# Reshaping an antibody interface against a phage head closure protein

Target, a phage head closure protein from Eubacteriales: MWCDTLELGKLEIAVNDNGVEEETITTREVFCNEKSVTTNEYYQSSQNGNEIKIIFEVKQIDYEKEQFVLYENETYKIIRTYKTNSEDIELHCALKEGLA

Starting antibody Fv: VH: QVQLQESGPGLVKPSQTLSLTCSFSGFSFSNPYLEIGWIRQPSGKGLEWLAYIDADDFKEYNPSLKSRLTISKDTSKNQVSLKITSVTAADTAVYFCARVIYRLFAYWGQGTLVTVSS VL: DIQMTQSTSSLSASVGDRVTITCRASQRIDKYLAWYQQKPGKAVKLLIYYATNLFSGVPSRFSGSGSGTDYTLTISSLQQEDFATYFCQQNYDYPLTFGQGTKLEIK

The predicted pose of the binder on its target:
Amino acid sequence: MWCDTLELGKLEIAVNDNGVEEETITTREVFCNEKSVTTNEYYQSSQNGNEIKIIFEVKQIDYEKEQFVLYENETYKIIRTYKTNSEDIELHCALKEGLA
Amino acid sequence: QVQLQESGPGLVKPSQTLSLTCSFSGFSFSNPYLEIGWIRQPSGKGLEWLAYIDADDFKEYNPSLKSRLTISKDTSKNQVSLKITSVTAADTAVYFCARVIYRLFAYWGQGTLVTVSS
Amino acid sequence: DIQMTQSTSSLSASVGDRVTITCRASQRIDKYLAWYQQKPGKAVKLLIYYATNLFSGVPSRFSGSGSGTDYTLTISSLQQEDFATYFCQQNYDYPLTFGQGTKLEIK
Repeated sequence: MWCDTLELGKLEIAVNDNGVEEETITTREVFCNEKSVTTNEYYQSSQNGNEIKIIFEVKQIDYEKEQFVLYENETYKIIRTYKTNSEDIELHCALKEGLA
Repeated sequence: QVQLQESGPGLVKPSQTLSLTCSFSGFSFSNPYLEIGWIRQPSGKGLEWLAYIDADDFKEYNPSLKSRLTISKDTSKNQVSLKITSVTAADTAVYFCARVIYRLFAYWGQGTLVTVSS
Repeated sequence: DIQMTQSTSSLSASVGDRVTITCRASQRIDKYLAWYQQKPGKAVKLLIYYATNLFSGVPSRFSGSGSGTDYTLTISSLQQEDFATYFCQQNYDYPLTFGQGTKLEIK
């Protein structure tokens, strides 16, 4: 049952008051399920130095190639996606360090 | 002023390791979304993305070259380095570093030529 | 991997001409397409992102269009400083890939 939610974060280019391009982030709330990271998934992610911390499942129609997940006061970077069936997609996430 | 500048050895012998450094100013890794990428261009040919690194030390490599590439950063010096091991003549190219915004190369350095020759 | 094809390797044109450069992706990339300008001895410049959006400082004579797999860069009235090599790049998926380039030369 899809009772939990997360915010998908998309990095966009905006022009500030001085005419300089800078990064901004916009968020959207979507339904999700949290999934356990398997030993095999953990091992494969660690070989690049990019440790998968958590996996979220969302509906494919809700995912618009966002880069971040905000969930339970943590920010995660989506490092890969995996379509599990015709309707669902897994977001394989690493913890984004340095965000307060 | 956003600026990036590459430095490299100019000439490298086959089988050696090529080391490149990107020094930049006008932005820094205090921006938690900052990414720096490397692109190369063999003479008279197209552009090839090599790797990127972000403020969290997250890294991606072009899979065709991944086994030979290492990207790293020195946050205190505002520098990013790229190493390519076991070079051949096919690695002769102009090497660029760039500020990356959502997989776009928004600002580029001037490039540095590296020649692999006996 | 997504392959980007620029079928024309060079174009000759005169100042004042309208010029169109094309780029085709090997699969749909949903407007995740950028255009770059390269001149010898100068830094590469980002011109267009998300197929149609002008990057800061880019003259309004540059425009981009397209969707799906087929994209174009248009220069509405060519200026002397526009003679350069133009590359498309997809930012839909890794590895990030570029077209082979189109060199725009004085006729």

Antibody residues are marked HC (heavy chain) or LC (light chain), and unmarked residues belong to the target. Numbering is sequential along each chain. Every structure and outcome here is computed, and none is measured.

The site spans strands and loops rich in charged residues. Target Lys77 and Lys96 face HC carboxylates, Glu21 and Glu23 meet CDR-H3, and Lys65 lies against LC tyrosines. HC Tyr33 rests on a nonpolar patch that includes Leu11, Ile25 and Phe68. Each variant is built on the incumbent, the best design so far, and compared with it.

## The heavy-chain loops

HC Tyr102Asp is predicted to be helpful and becomes the incumbent. In CDR-H3, the tyrosine lies against Gln67 and hydrogen bonds to it and to the Lys65 backbone. Aspartate keeps a bond to Gln67 and forms a salt bridge with Lys10. A short polar side chain probably suits this polar spot better than a bulky ring.

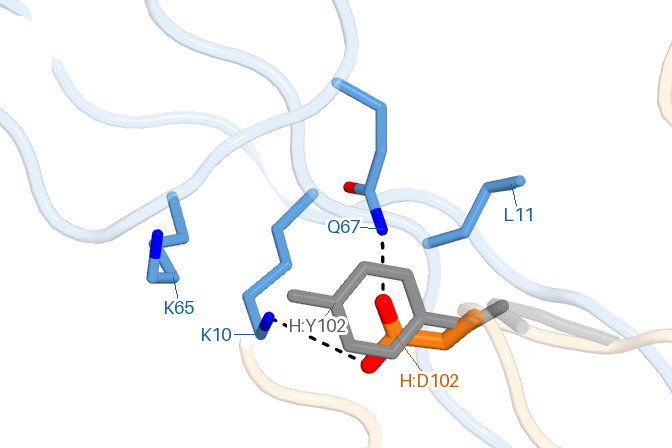
HC Tyr102Asp, with the old side chain in gray, the new one in orange, and target Lys10, Leu11, Lys65 and Gln67 in blue. Here and below, any dashes link polar atoms that lie close in one sampled model; the text counts only contacts that most of the models share.

Together, HC Asn31Ser, HC Phe58Tyr and HC Tyr107Arg are predicted to be harmless, but bring no gain and are not kept. Serine preserves the hydrogen bond from CDR-H1 to Glu23. The new CDR-H2 tyrosine still touches Asn50 and Ile79 but leaves Lys77, while the CDR-H3 arginine replaces hydrogen bonds to Glu21 with a salt bridge. The antibody also shifts on the target, so gains and losses may cancel.

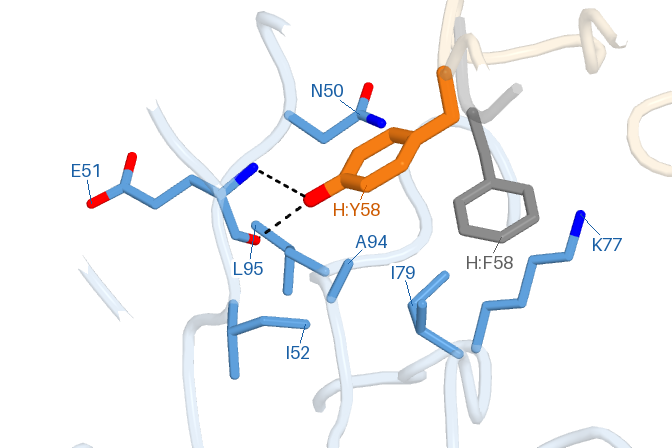
HC Phe58Tyr among target residues including Asn50, Lys77 and Ile79.

## CDR-L2 and the heavy chain's polar contacts

The variant pairing HC Asp102Gly with LC Ser56Asp is far inferior by the score. It cannot be placed reliably on the target, so only the old contacts offer clues. Glycine has no side chain to reach Lys10 or Gln67, and the CDR-L2 aspartate puts a negative charge where the backbone bonds to Glu21. Either could be costly.

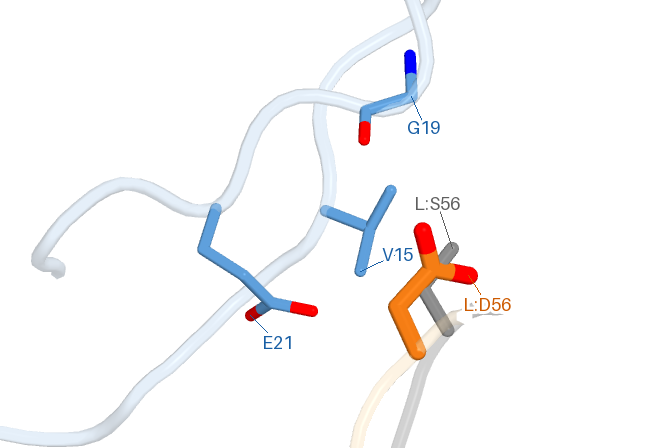
LC Ser56Asp with target Val15, Gly19 and Glu21.

HC Asp54Trp with HC Phe58Ser is predicted to be very harmful. The modelled complex is too uncertain to show new contacts. These CDR-H2 swaps remove both a salt bridge to Lys77 and a ring that covers Asn50, Lys77 and Ile79, plausibly depriving the lysine of charge pairing and packing at once.

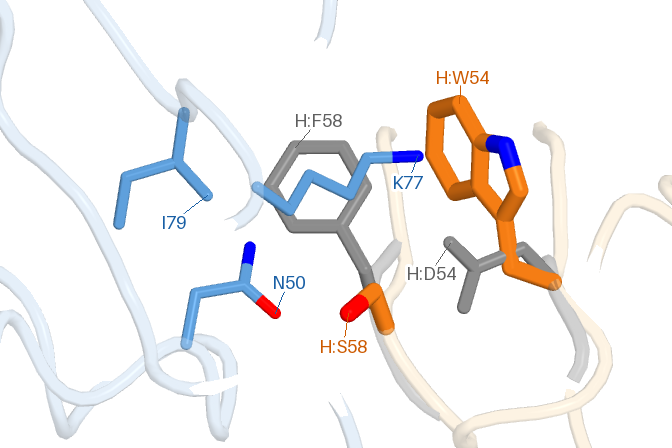
HC Phe58Ser and HC Asp54Trp, overlaid on the incumbent's pose, with target Asn50, Lys77 and Ile79.

LC Tyr32Thr plus LC Ser56Gly comes out level by the score, and the incumbent stays. In CDR-L1, threonine gives up the tyrosine's packing against Lys65. Glycine retains the hydrogen bond to Glu21, which comes from the backbone and needs no side chain. Neither original side chain seems essential here.

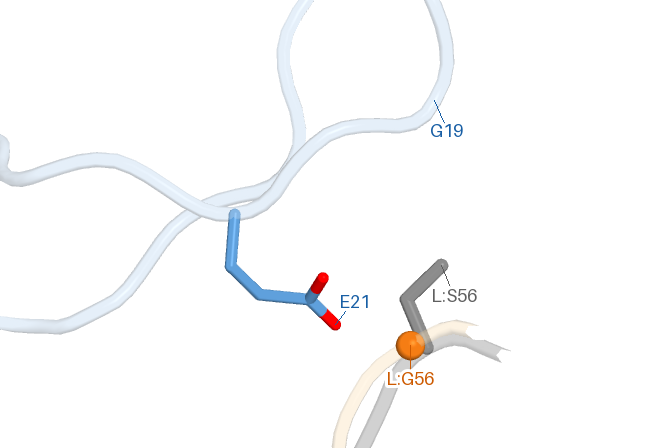
LC Ser56Gly beside target Gly19 and Glu21.

Combining HC Lys59Gln and LC Ser56Lys is predicted to be harmful. The glutamine's backbone, in CDR-H2, keeps the bond to Asn50 and adds Asn48. The new lysine retains the backbone bond to Glu21 and leans against that residue without forming a salt bridge. These contacts do not explain the decline.

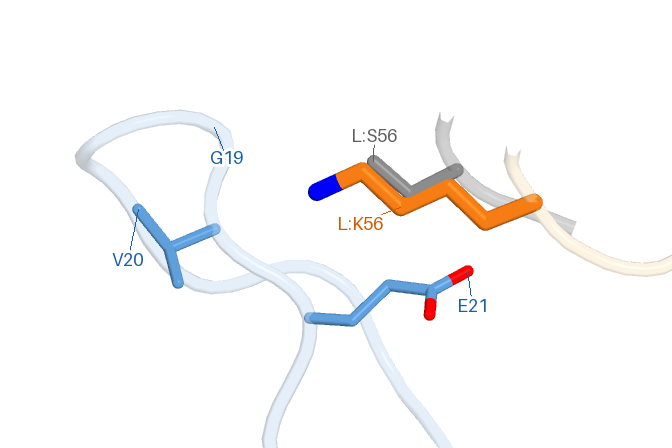
LC Ser56Lys with target Gly19, Val20 and Glu21.

## Around target Glu23, Lys77 and Glu21

On its own, HC Arg99Lys is predicted to be harmless, leaving the incumbent in place. The CDR-H3 arginine forms a salt bridge with Glu23, whereas the shorter lysine only grazes Glu21, Glu22 and Glu23. Keeping a positive charge near this acidic stretch may be enough.

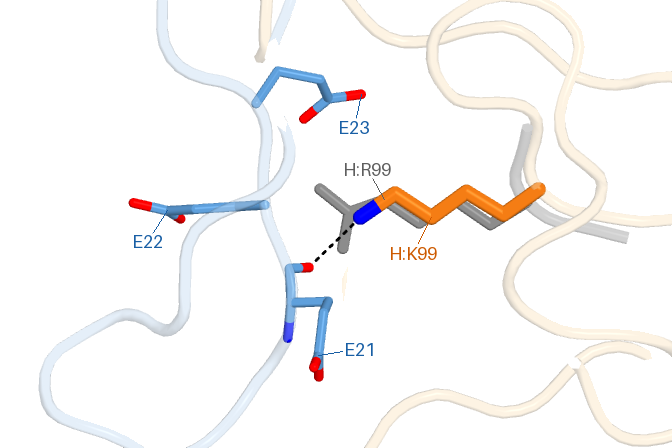
HC Arg99Lys near target Glu21, Glu22 and Glu23.

A variant carrying HC Asp54Tyr and HC Arg103Tyr is far inferior by the score. No dependable placement emerges for it. Removing the CDR-H3 arginine might ease repulsion from nearby Lys65, but an aromatic ring again replaces the aspartate that pairs with Lys77. That shared loss is a likely cause, though neither variant isolates it.

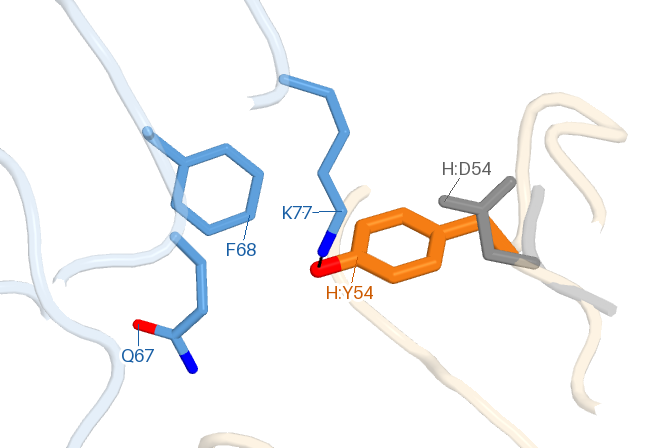
HC Asp54Tyr with target Gln67, Phe68 and Lys77.

HC Val100Ile with LC Phe55Arg is superior by the score, and both swaps carry forward. The CDR-H3 valine only brushes Glu23, and isoleucine has no consistent target contact. In CDR-L2, arginine turns simple packing against Glu21 into a salt bridge, probably a better match for a carboxylate. Elsewhere, HC Asp54 gains a salt bridge to Lys96 and HC Arg103 bonds to the Lys65 backbone, while LC Ser56 lets go of Glu21.

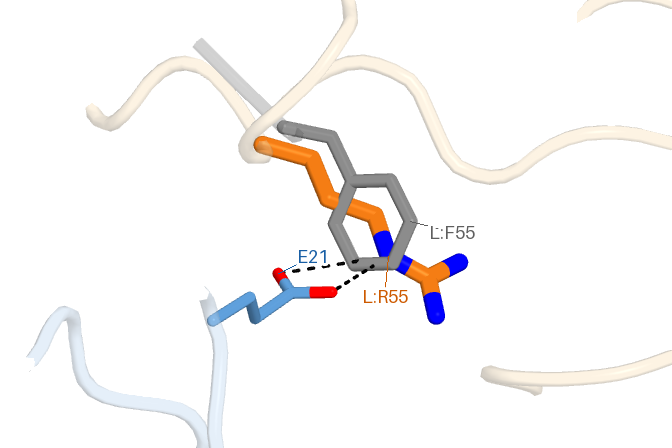
LC Phe55Arg beside target Glu21.

## CDR-H3 and its light-chain neighbours

HC Asp102Asn with LC Tyr92Glu is inferior by the score and is set aside. Asparagine still touches Gln67 but loses the hydrogen bond to it and the salt bridge to Lys10. The CDR-L3 glutamate keeps the tyrosine's contacts with Lys65 and adds a salt bridge, so a new charge pair does not guarantee a better design.

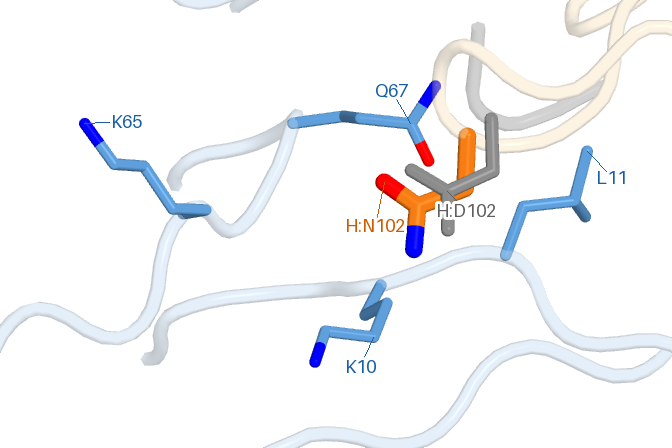
HC Asp102Asn with target Lys10, Leu11, Lys65 and Gln67.

HC Asp102Asn with LC Tyr49Trp is predicted to be helpful, giving a new incumbent. This time asparagine hydrogen bonds to the Leu11 backbone and nestles against Leu11 and Gln67, so the Lys10 salt bridge appears dispensable. The framework tyrosine hardly reaches Ile13, and tryptophan makes no lasting target contact, though it might help position CDR-H3. Because the previous variant shares the asparagine, the difference between them traces to the LC swaps.

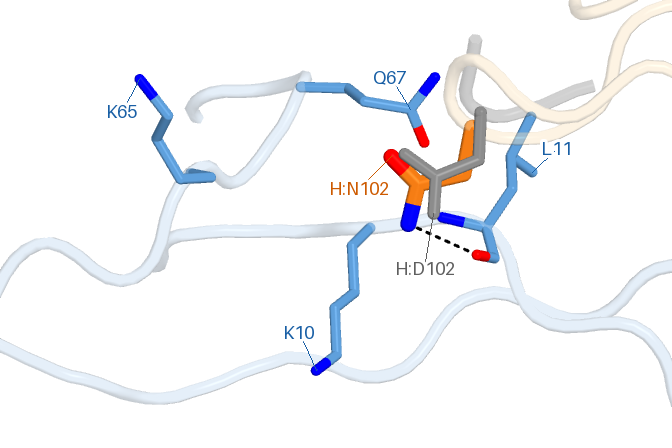
HC Asp102Asn among target Lys10, Leu11, Lys65 and Gln67.

## The Lys96 loop and Glu21

The pair HC Ala55Pro and LC Arg55Phe is predicted to be strongly harmful. In CDR-H2, proline just skims Lys96, where alanine has no regular contact. The restored phenylalanine gives up the Glu21 salt bridge and finds nothing in its place, and HC Arg103 loses its bond to the Lys65 backbone. The missing arginine is a likely cause, although proline could also strain its loop.

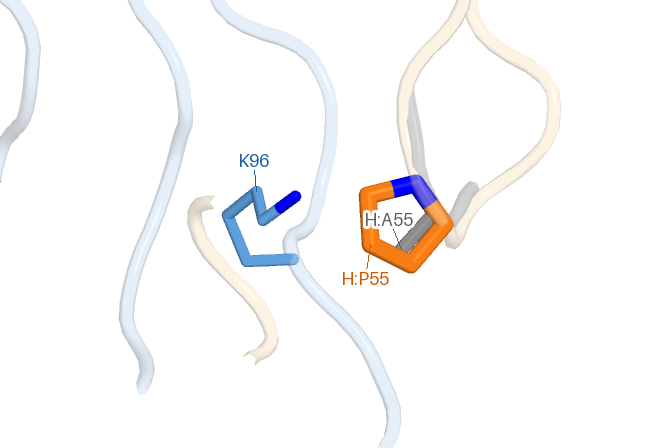
HC Ala55Pro near target Lys96.

By the score, HC Pro32Glu with LC Arg55Tyr is far inferior. The CDR-H1 glutamate keeps the backbone bond to Lys96 and rests against that residue, but loses proline's packing with Gly98 and Leu99. Tyrosine touches and hydrogen bonds to Glu21 without balancing its charge. This again suggests that LC Arg55 matters, with the companion swap possibly contributing.

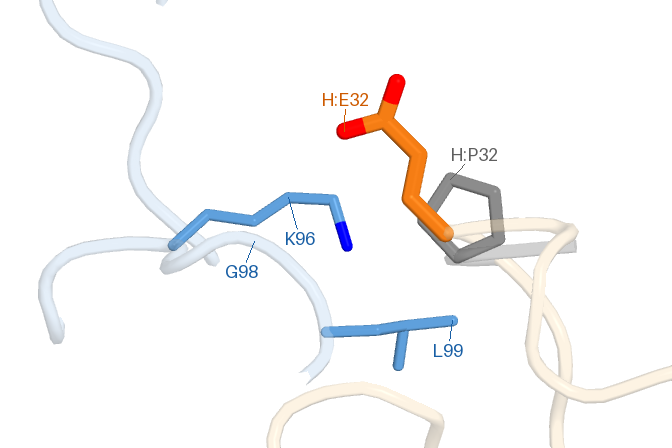
HC Pro32Glu with target Lys96, Gly98 and Leu99.

## Around target Lys65 and Asn50

HC Asn31Gln, HC Arg103Lys and LC Tyr92Asn are together predicted to be very harmful. Glutamine loses the hydrogen bond to Glu23, and lysine loses the one to the Lys65 backbone. The LC asparagine bonds to Lys65 but lacks the ring's packing, and HC Asn102 loses its bond to Leu11. Even conservative swaps alter reach and geometry, and several small losses may add up here.

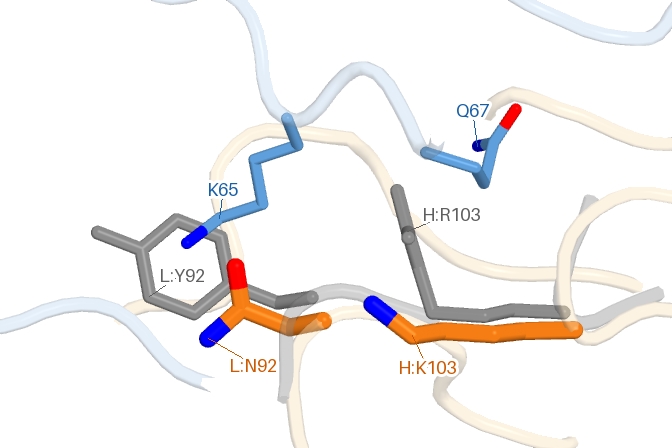
LC Tyr92Asn and HC Arg103Lys with target Lys65 and Gln67.

The variant with HC Asp57Asn, HC Arg99Lys and LC Tyr32Leu is superior by the score and takes over as incumbent. The CDR-H2 asparagine, like the aspartate before it, only skirts Asn50, and also comes near Asn48. Lysine here preserves the Glu23 salt bridge. Leucine keeps the packing against Lys65, whose long hydrocarbon stem can suit a nonpolar partner, but drops the tyrosine's bond to the Glu64 backbone. The contacts show no clear source for the gain.

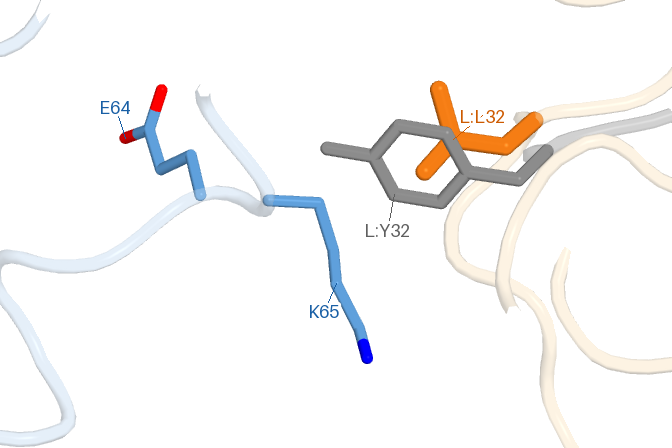
LC Tyr32Leu beside target Glu64 and Lys65.

HC Phe58Val alone is predicted to be severely harmful and is not adopted. The ring spans Asn48, Asn50, Lys77 and Ile79, whereas valine reaches only Lys77 and Ile79. Since tyrosine is tolerated in an earlier combination, this position appears to need aromatic breadth as well as nonpolar character.

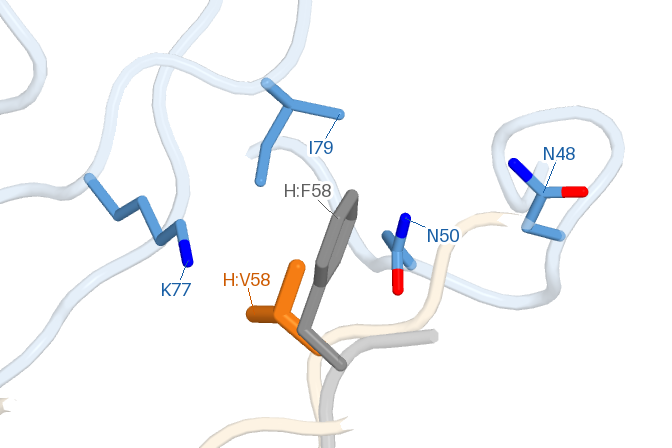
HC Phe58Val with target Asn48, Asn50, Lys77 and Ile79.

## The whole interface

The best design is far superior to the start by the score, and its interface is modelled with confidence. It carries HC Asp57Asn, HC Arg99Lys, HC Val100Ile, HC Tyr102Asn, LC Tyr32Leu, LC Tyr49Trp and LC Phe55Arg.

Its sequence: VH: QVQLQESGPGLVKPSQTLSLTCSFSGFSFSNPYLEIGWIRQPSGKGLEWLAYIDADNFKEYNPSLKSRLTISKDTSKNQVSLKITSVTAADTAVYFCAKIINRLFAYWGQGTLVTVSS VL: DIQMTQSTSSLSASVGDRVTITCRASQRIDKLLAWYQQKPGKAVKLLIWYATNLRSGVPSRFSGSGSGTDYTLTISSLQQEDFATYFCQQNYDYPLTFGQGTKLEIK

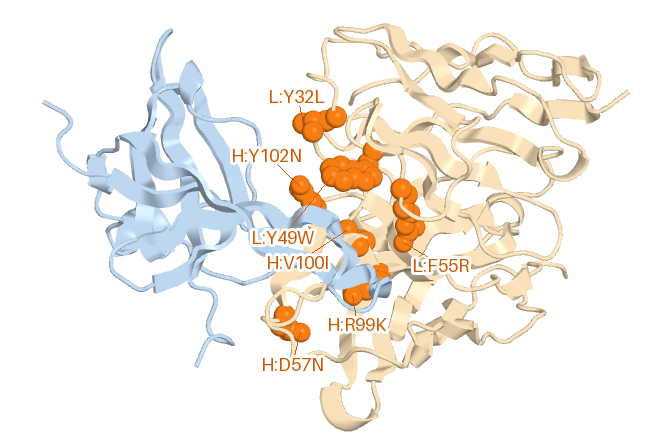
The final complex, with the target in pale blue, the antibody in pale orange, and side chains that differ from the start as orange spheres.

The predictions favor matching charges on both sides of the site. Acidic HC Glu35, HC Asp54 and HC Asp56 meet the target's Lys77 and Lys96 pair, while LC Arg55 meets Glu21 and either lysine or arginine at HC position 99 faces Glu23. They also favor an aromatic ring at HC position 58 and a short polar side chain at HC position 102. Around Lys65, the preferred arrangement has HC Arg103 bonding to the target backbone, with LC Tyr92 and LC Leu32 supplying packing. HC Pro32 and HC Tyr33 cover the nonpolar surface around Leu99, though the tyrosine is never varied.

The best-supported swap to avoid is shrinking HC Phe58. Evidence from combined swaps also argues against bulky rings in place of HC Asp54, neutral rings in place of LC Arg55, and replacements for HC Arg103 or LC Tyr92.